# Mutating a minibinder against RlpA

The target is the endolytic peptidoglycan transglycosylase RlpA from Sphingomonadaceae.

Target sequence: MPALHRFLPLLSLLAAGCASYQPVSDTPVRIGRPYTARGVAYVPAEQPGYDEVGYASWYGHESGNRTARGEKFRPDGISAAHPTLPLPSYVEVSELTSGRTILVRVNDRGPFAPGRIIDLSRGAAKLLGIDRQGHAAVQVRLADPDEKDRKRLRKGKAAKQRPPLAGEALAAQRRRLSLPRE

Starting binder: MTLDEAQAHLESREYDVDRYPRTLIAYLKSNPSRIVVAQQVDPDDETALSFQLNGRPITEAEVRAL

Here is the predicted structure of the unmutated complex.
Amino acid sequence: MPALHRFLPLLSLLAAGCASYQPVSDTPVRIGRPYTARGVAYVPAEQPGYDEVGYASWYGHESGNRTARGEKFRPDGISAAHPTLPLPSYVEVSELTSGRTILVRVNDRGPFAPGRIIDLSRGAAKLLGIDRQGHAAVQVRLADPDEKDRKRLRKGKAAKQRPPLAGEALAAQRRRLSLPRE
Amino acid sequence: MTLDEAQAHLESREYDVDRYPRTLIAYLKSNPSRIVVAQQVDPDDETALSFQLNGRPITEAEVRAL
Repeated sequence: MPALHRFLPLLSLLAAGCASYQPVSDTPVRIGRPYTARGVAYVPAEQPGYDEVGYASWYGHESGNRTARGEKFRPDGISAAHPTLPLPSYVEVSELTSGRTILVRVNDRGPFAPGRIIDLSRGAAKLLGIDRQGHAAVQVRLADPDEKDRKRLRKGKAAKQRPPLAGEALAAQRRRLSLPRE
Repeated sequence: MTLDEAQAHLESREYDVDRYPRTLIAYLKSNPSRIVVAQQVDPDDETALSFQLNGRPITEAEVRAL
């Protein structure tokens, strides 16, 4: 039984020999253990109904070359890091100036900075329209997308377009961060 | 050092490592409250790592000495 699990990575690697892509799986979901970073204790946990406002940043906005190990780090995929959500989790991220909303796959830990609640990949930042800003005010809500959207995101492709926040819905989230009406 | 190299080193020093695409979090087996966090901070440079021990920044040399 244990030896079968060790052969799956080898088979995936052999399949990737004809292409540079390796399949990504949503299972098993990892919660992770408590940890400390930059003087803050983080306790990963199931967080049903997760809905927070704060700041997003993104990484790799200066360049485009990439390769990572483990689950493949794809700067141009539609992914994100979160300090405590289960991995993977799926979240809707709404940018609080424009109301633009995207679905992203959370597959990493961080950020570890005050007031920052999510780090976006370069691809996610571009899709959200903030790739020139470096950071932005956002709402992040836990989502449970269908298998079609999950599959697109696992392949680094955008999920089905999300309705933007607008009007009072947008204003309400801006008030949670005490943002100006303008 | 890369995250793969950091993982191998920390495992050889009796840490349990939780590994993610650009982050690792390592717990000393004999004292799991002793926690190293390493993160790749430049997605285009596998050797651009930040390190922390229990929330305090540490250098690569300090990691190698663990």

All structures and outcomes here are computational predictions of the interface, not measurements.

## 1. Y27N

Y27N, in the binder's second strand, is expected to reduce affinity sharply. The original Tyr27 lies against target Arg33 and Tyr35 and hydrogen-bonds to the backbone of Arg33 and Pro34. With asparagine, the binder cannot be placed reliably, probably because the short amide has neither the ring's surface nor the hydroxyl's reach.

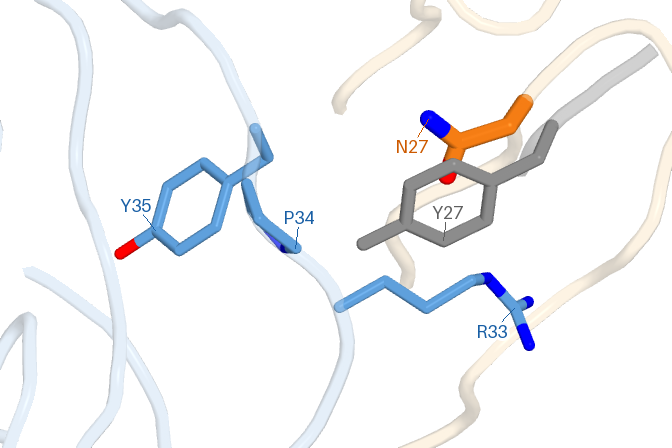
Y27N beside target Arg33, Pro34 and Tyr35, with the old side chain gray, the new one orange and target residues blue. Throughout, dashed lines are the polar contacts of just the one model drawn; the description keeps to bonds found in a majority of the models.

## 2. D16Y/Y20F

For D16Y/Y20F, a large loss of affinity is predicted. Binder Asp16, in the first strand, normally forms a salt bridge with target Arg33, while loop residue Tyr20 rests on target Leu87, Asp108 and Arg109. The variant gives up a charge and a hydroxyl together and has no dependable binding geometry, so neither mutation can be singled out.

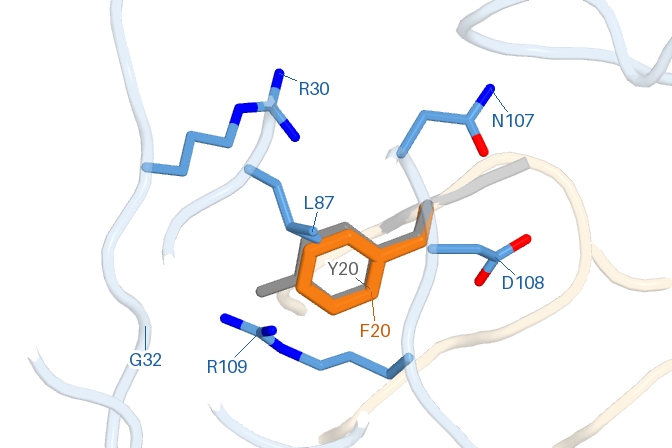
Y20F overlaid on the incumbent's pose, near target Leu87, Asp108 and Arg109.

## 3. Y27T/P43D

Y27T/P43D is expected to weaken binding greatly. Besides losing the Tyr27 ring, the binder trades a loop proline that sits against target Tyr59, Gly60 and Phe73 for a carboxylate. Both mutations plausibly cost nonpolar contact, but the modelled complex is too uncertain to confirm it.

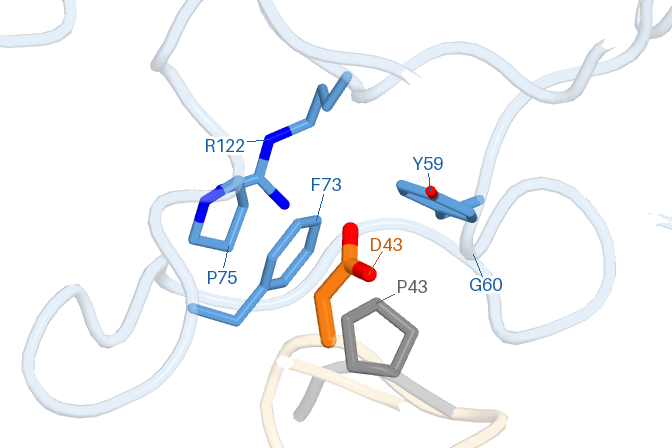
P43D with target Tyr59, Gly60 and Phe73.

## 4. D18L/Q40F

With D18L/Q40F, predicted affinity falls steeply. In the incumbent, first-strand Asp18 pairs with target Arg33, whereas third-strand Gln40 only grazes target Phe73. Leucine cannot make that salt bridge, which is a likely cause, although a double mutation with no trustworthy placement leaves the question open.

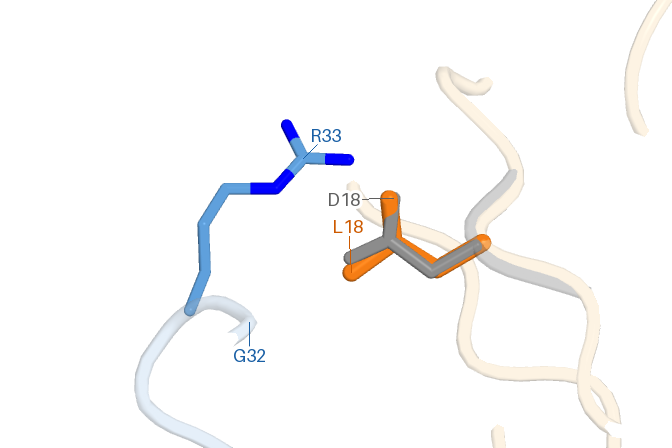
D18L overlaid on the incumbent's pose, beside target Gly32 and Arg33.

## 5. Y20H

Y20H is expected to reduce affinity severely. No convincing complex emerges once histidine replaces the binder tyrosine that covers target Leu87, Asp108 and Arg109. A smaller, more polar ring apparently substitutes poorly on this patch.

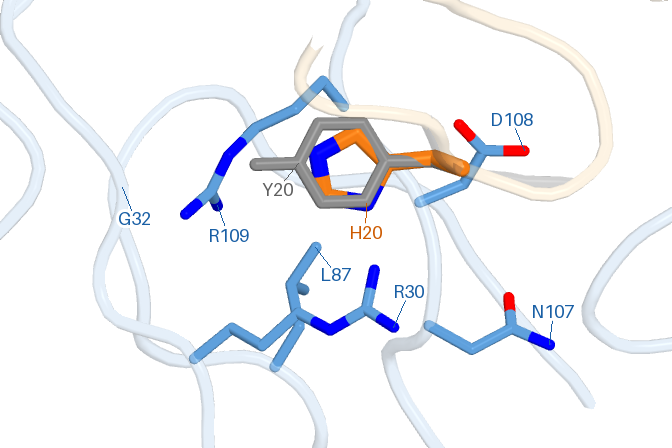
Y20H overlaid on the incumbent's pose, near target Leu87, Asp108 and Arg109.

## 6. P43E/E46P

The loop mutations P43E/E46P lower the expected affinity. Binder Glu43 keeps proline's neighbors and adds a hydrogen bond to the target Gly60 backbone, while position 46 stays peripheral. However, binder Arg22 loses its salt bridge to target Asp119. Relocating a proline may reshape the loop at a cost the new bond does not repay.

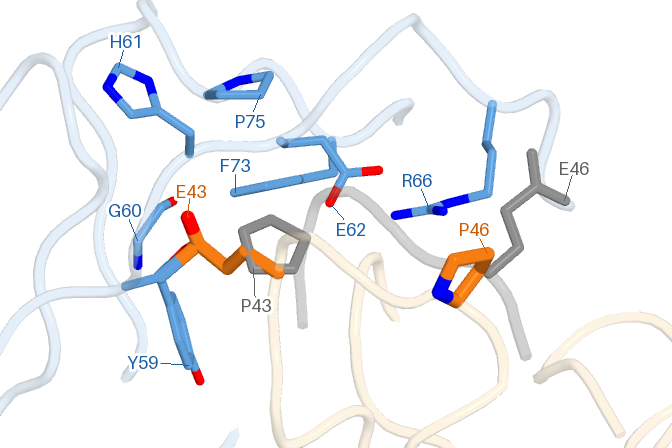
P43E/E46P with target Tyr59, Gly60, Arg66 and Phe73.

## 7. Q40R/P57E

Q40R/P57E is expected to enhance affinity, and it becomes the incumbent. Binder Arg40 brushes target Tyr59 instead of Phe73, and loop residue Glu57 just reaches target Arg38. Binder Arg22 also slips off target Phe73. Attraction between Glu57 and Arg38 might help, but such faint contacts do not explain the gain.

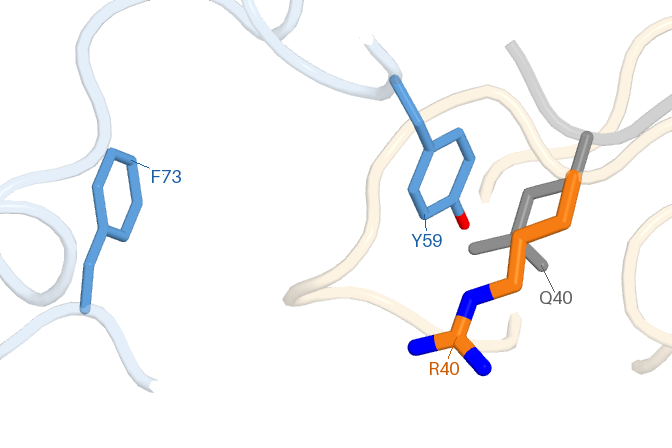
Q40R near target Tyr59 and Phe73.

## 8. V41L

V41L leaves predicted affinity essentially unchanged and is not kept. The binder's loop valine skims target Tyr59 and Gly60, and leucine skims only Tyr59. The extra carbon seems to find nothing to fill.

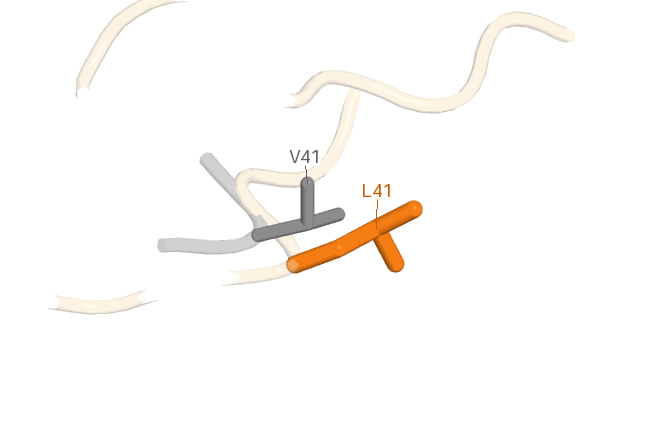
V41L, with no target residue close enough to draw.

## 9. Y27T/P43D

On the new incumbent, Y27T/P43D is again expected to reduce affinity greatly. Binder Thr27 hardly reaches target Arg33 and lacks tyrosine's hydrogen bonds to the target backbone, while Asp43 keeps only faint contact with target Tyr59 and Gly60. Salt bridges from binder Asp16, Arg22 and Asp44 to target Arg33, Asp119 and Arg122, respectively, also vanish, suggesting widespread loosening.

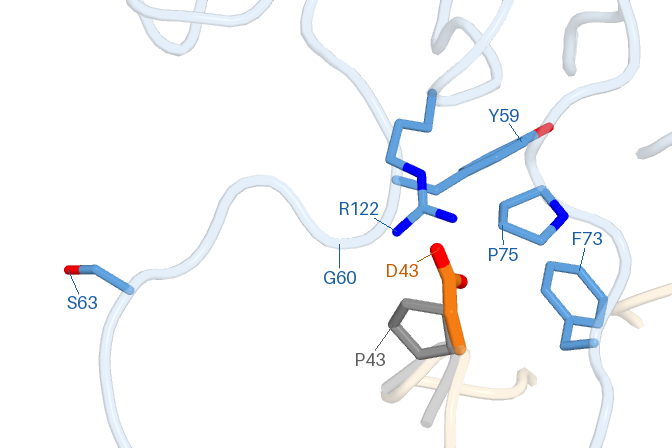
P43D near target Tyr59, Gly60, Phe73 and Arg122.

## 10. R22L/G55D

Little change in affinity is expected from R22L/G55D, so the incumbent stays. Binder Leu22 gives up the salt bridge to target Asp119 but adds Phe73 to its Tyr59 contact, and its backbone still bonds to target Asp108. Binder position 55 remains marginal. Elsewhere, binder Gln39 swaps a hydrogen bond for contact with target Phe112, and binder Gln52 leaves target Ala37. Gains and losses may simply cancel.

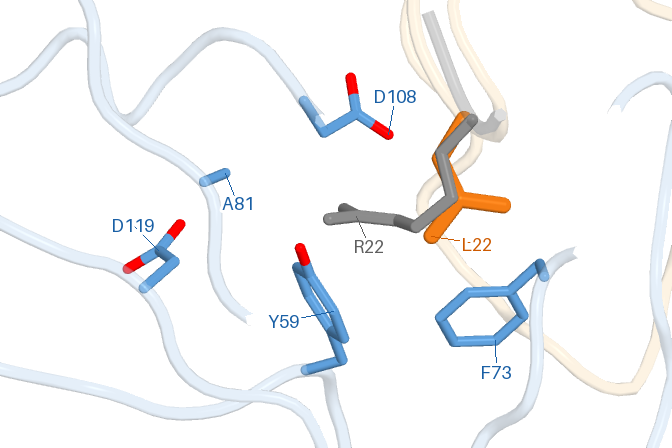
R22L among target Tyr59, Phe73, Asp108 and Asp119.

## 11. I25V/R40I

I25V/R40I is predicted to reduce affinity. In the binder's second strand, Ile25 spans target Tyr35 and Arg109, but the shorter valine reaches only Tyr35. Binder position 40 still grazes target Tyr59, and binder Asp44 loses its bridge to target Arg122. Thinner packing at 25 is a reasonable explanation, though R40I may contribute.

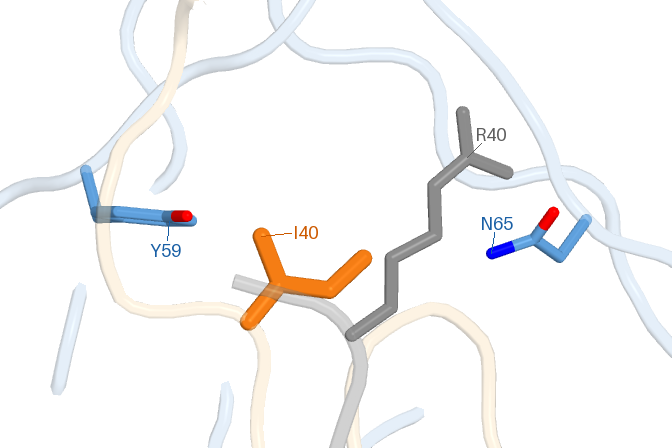
R40I near target Tyr59 and Asn65.

## 12. Y27I

A large drop in affinity is expected for Y27I. Binder Ile27 still leans on target Arg33, but its side chain cannot hydrogen-bond to the backbone there or at Pro34. Binder Tyr20 gains contact with target Arg30, and the bridge from binder Asp44 breaks. Hydrophobic bulk alone appears insufficient at position 27.

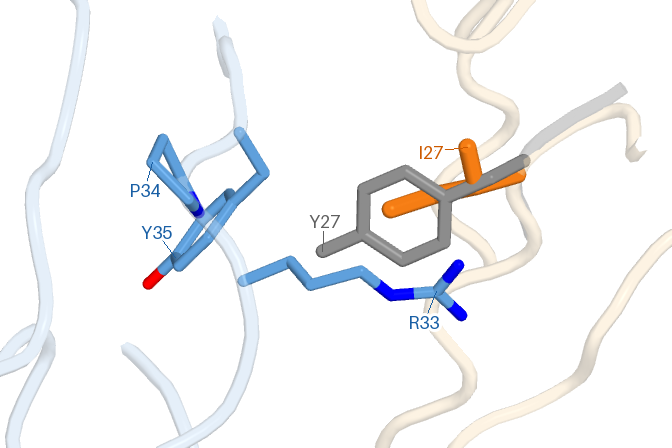
Y27I beside target Arg33, Pro34 and Tyr35.

## 13. P43M/S50D

P43M/S50D raises the expected affinity and is carried forward. In the binder's fourth strand, Ser50 scarcely meets target Arg38, whereas Asp50 forms a salt bridge with it. Binder Met43 preserves the contacts with target Tyr59 and Gly60, and binder Gln39 gains target Phe112, although Asp44 loses its bridge. The new charge pair is an appealing explanation, but neither mutation is tested alone.

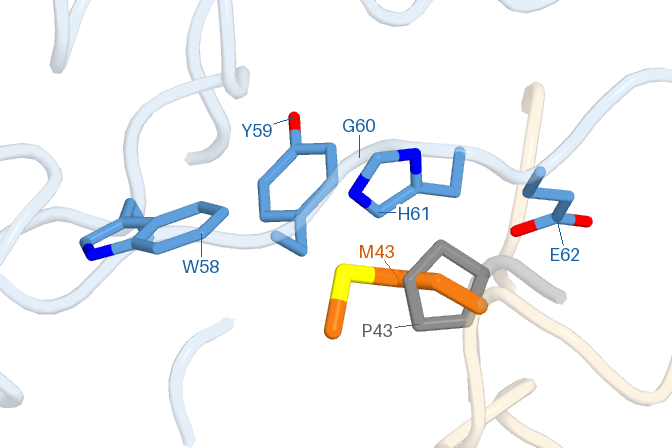
P43M near target Tyr59 and Gly60, with the old binder overlaid on the new pose.

## 14. T23F

T23F is expected to reduce affinity drastically. Thr23, in the binder's second strand, nestles against target Arg109 and hydrogen-bonds to its backbone and to Asp108. Phenylalanine removes the hydroxyl and probably crowds this snug polar site, and the variant finds no credible docking position.

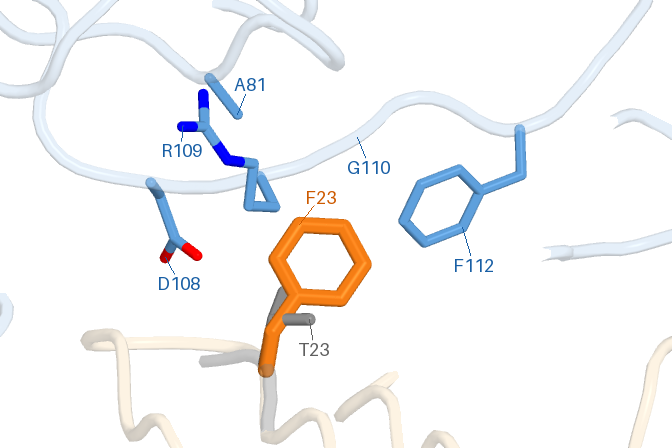
T23F overlaid on the incumbent's pose, near target Asp108, Arg109 and Phe112.

## 15. D42V

D42V is predicted to enhance affinity, making this variant the incumbent. The binder's loop aspartate has no stable target contact, and valine only brushes target Glu62, while binder Gln39 loses target Phe112. Removing a negative charge near Glu62 could ease repulsion, but the contacts themselves offer little explanation.

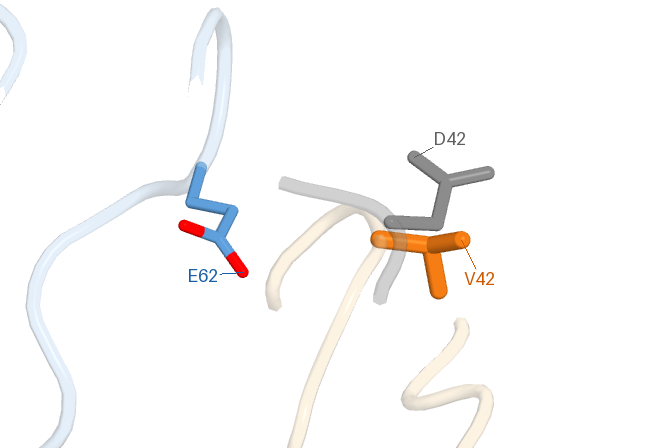
D42V near target Glu62.

## 16. Y20N/T23N

Expected affinity declines with Y20N/T23N. Binder Asn20 hydrogen-bonds to target Arg30 and still meets Asp108, but no longer covers Leu87 or Arg109. Binder Asn23 retains threonine's hydrogen bonds without its packing against target Arg109.

Nearby, binder Asp18 switches from target Arg33 to Arg30, and binder Gln39 loses its hydrogen bond as it replaces Val37 against target Phe112. Binder Val42 settles onto target Glu62. The pattern suggests that polar bonds do not make up for lost packing.

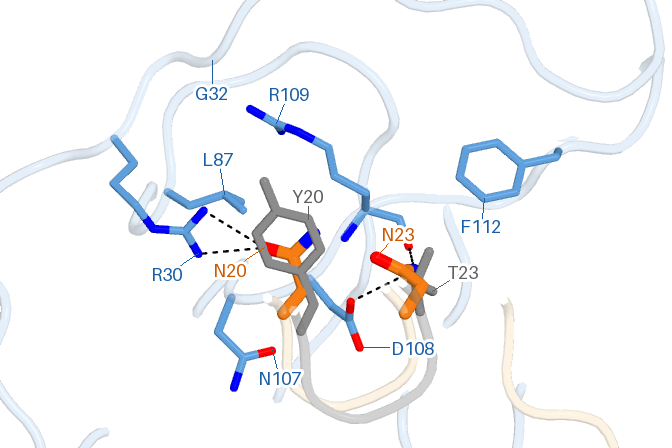
Y20N/T23N among target Arg30, Leu87, Asp108 and Arg109.

## 17. Y27T

On its own, Y27T is expected to reduce affinity. Binder Thr27 touches and hydrogen-bonds to target Arg33, but loses Tyr35 and the bonds to the Arg33 and Pro34 backbone. The salt bridge from binder Asp16 also disappears. Like asparagine and isoleucine, threonine seems unable to match tyrosine's combination of reach, ring and hydroxyl.

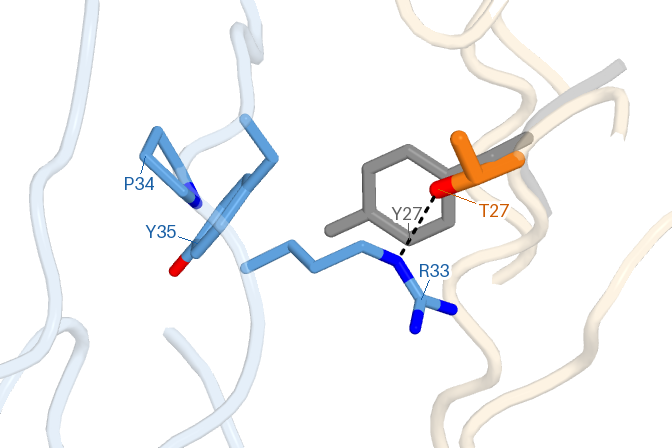
Y27T beside target Arg33, Pro34 and Tyr35.

## What the predictions favor

The best design is variant 15, carrying Q40R/D42V/P43M/S50D/P57E. Its interface is modelled with confidence, and its predicted affinity is far above that of the starting binder.

Final sequence: MTLDEAQAHLESREYDVDRYPRTLIAYLKSNPSRIVVAQRVVMDDETALDFQLNGREITEAEVRAL

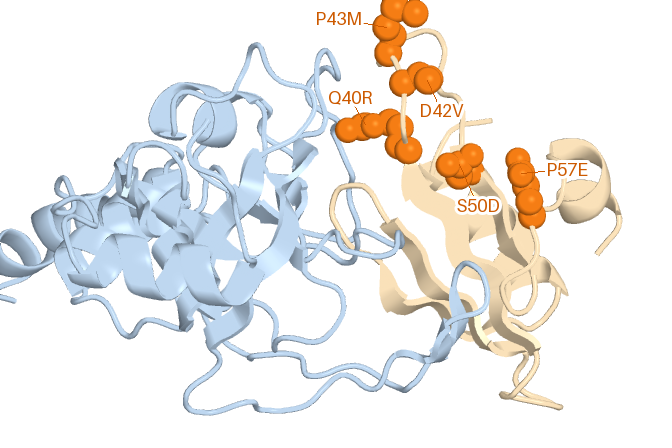
The final complex, with the target pale blue, the binder pale orange and side chains that differ from the start as orange spheres.

The predictions favor preserving the binder's central contacts. Position 27 wants tyrosine, whose ring and hydroxyl engage the target from Arg33 to Tyr35. Position 20 suits a large aromatic over target Leu87, Asp108 and Arg109, and position 23 a small residue such as threonine that both packs and hydrogen-bonds. With less certainty, since the evidence comes from paired mutations, they favor isoleucine at 25 and acids at 16 and 18 facing target Arg33.

The predicted gains come from the binder's periphery: valine in place of aspartate at 42 and, as pairs, Arg40 with Glu57 and Met43 with Asp50. Each pair puts an acid near target Arg38. Avoid shrinking the tyrosines, adding bulk at 23, or removing acids that pair with the target's arginines.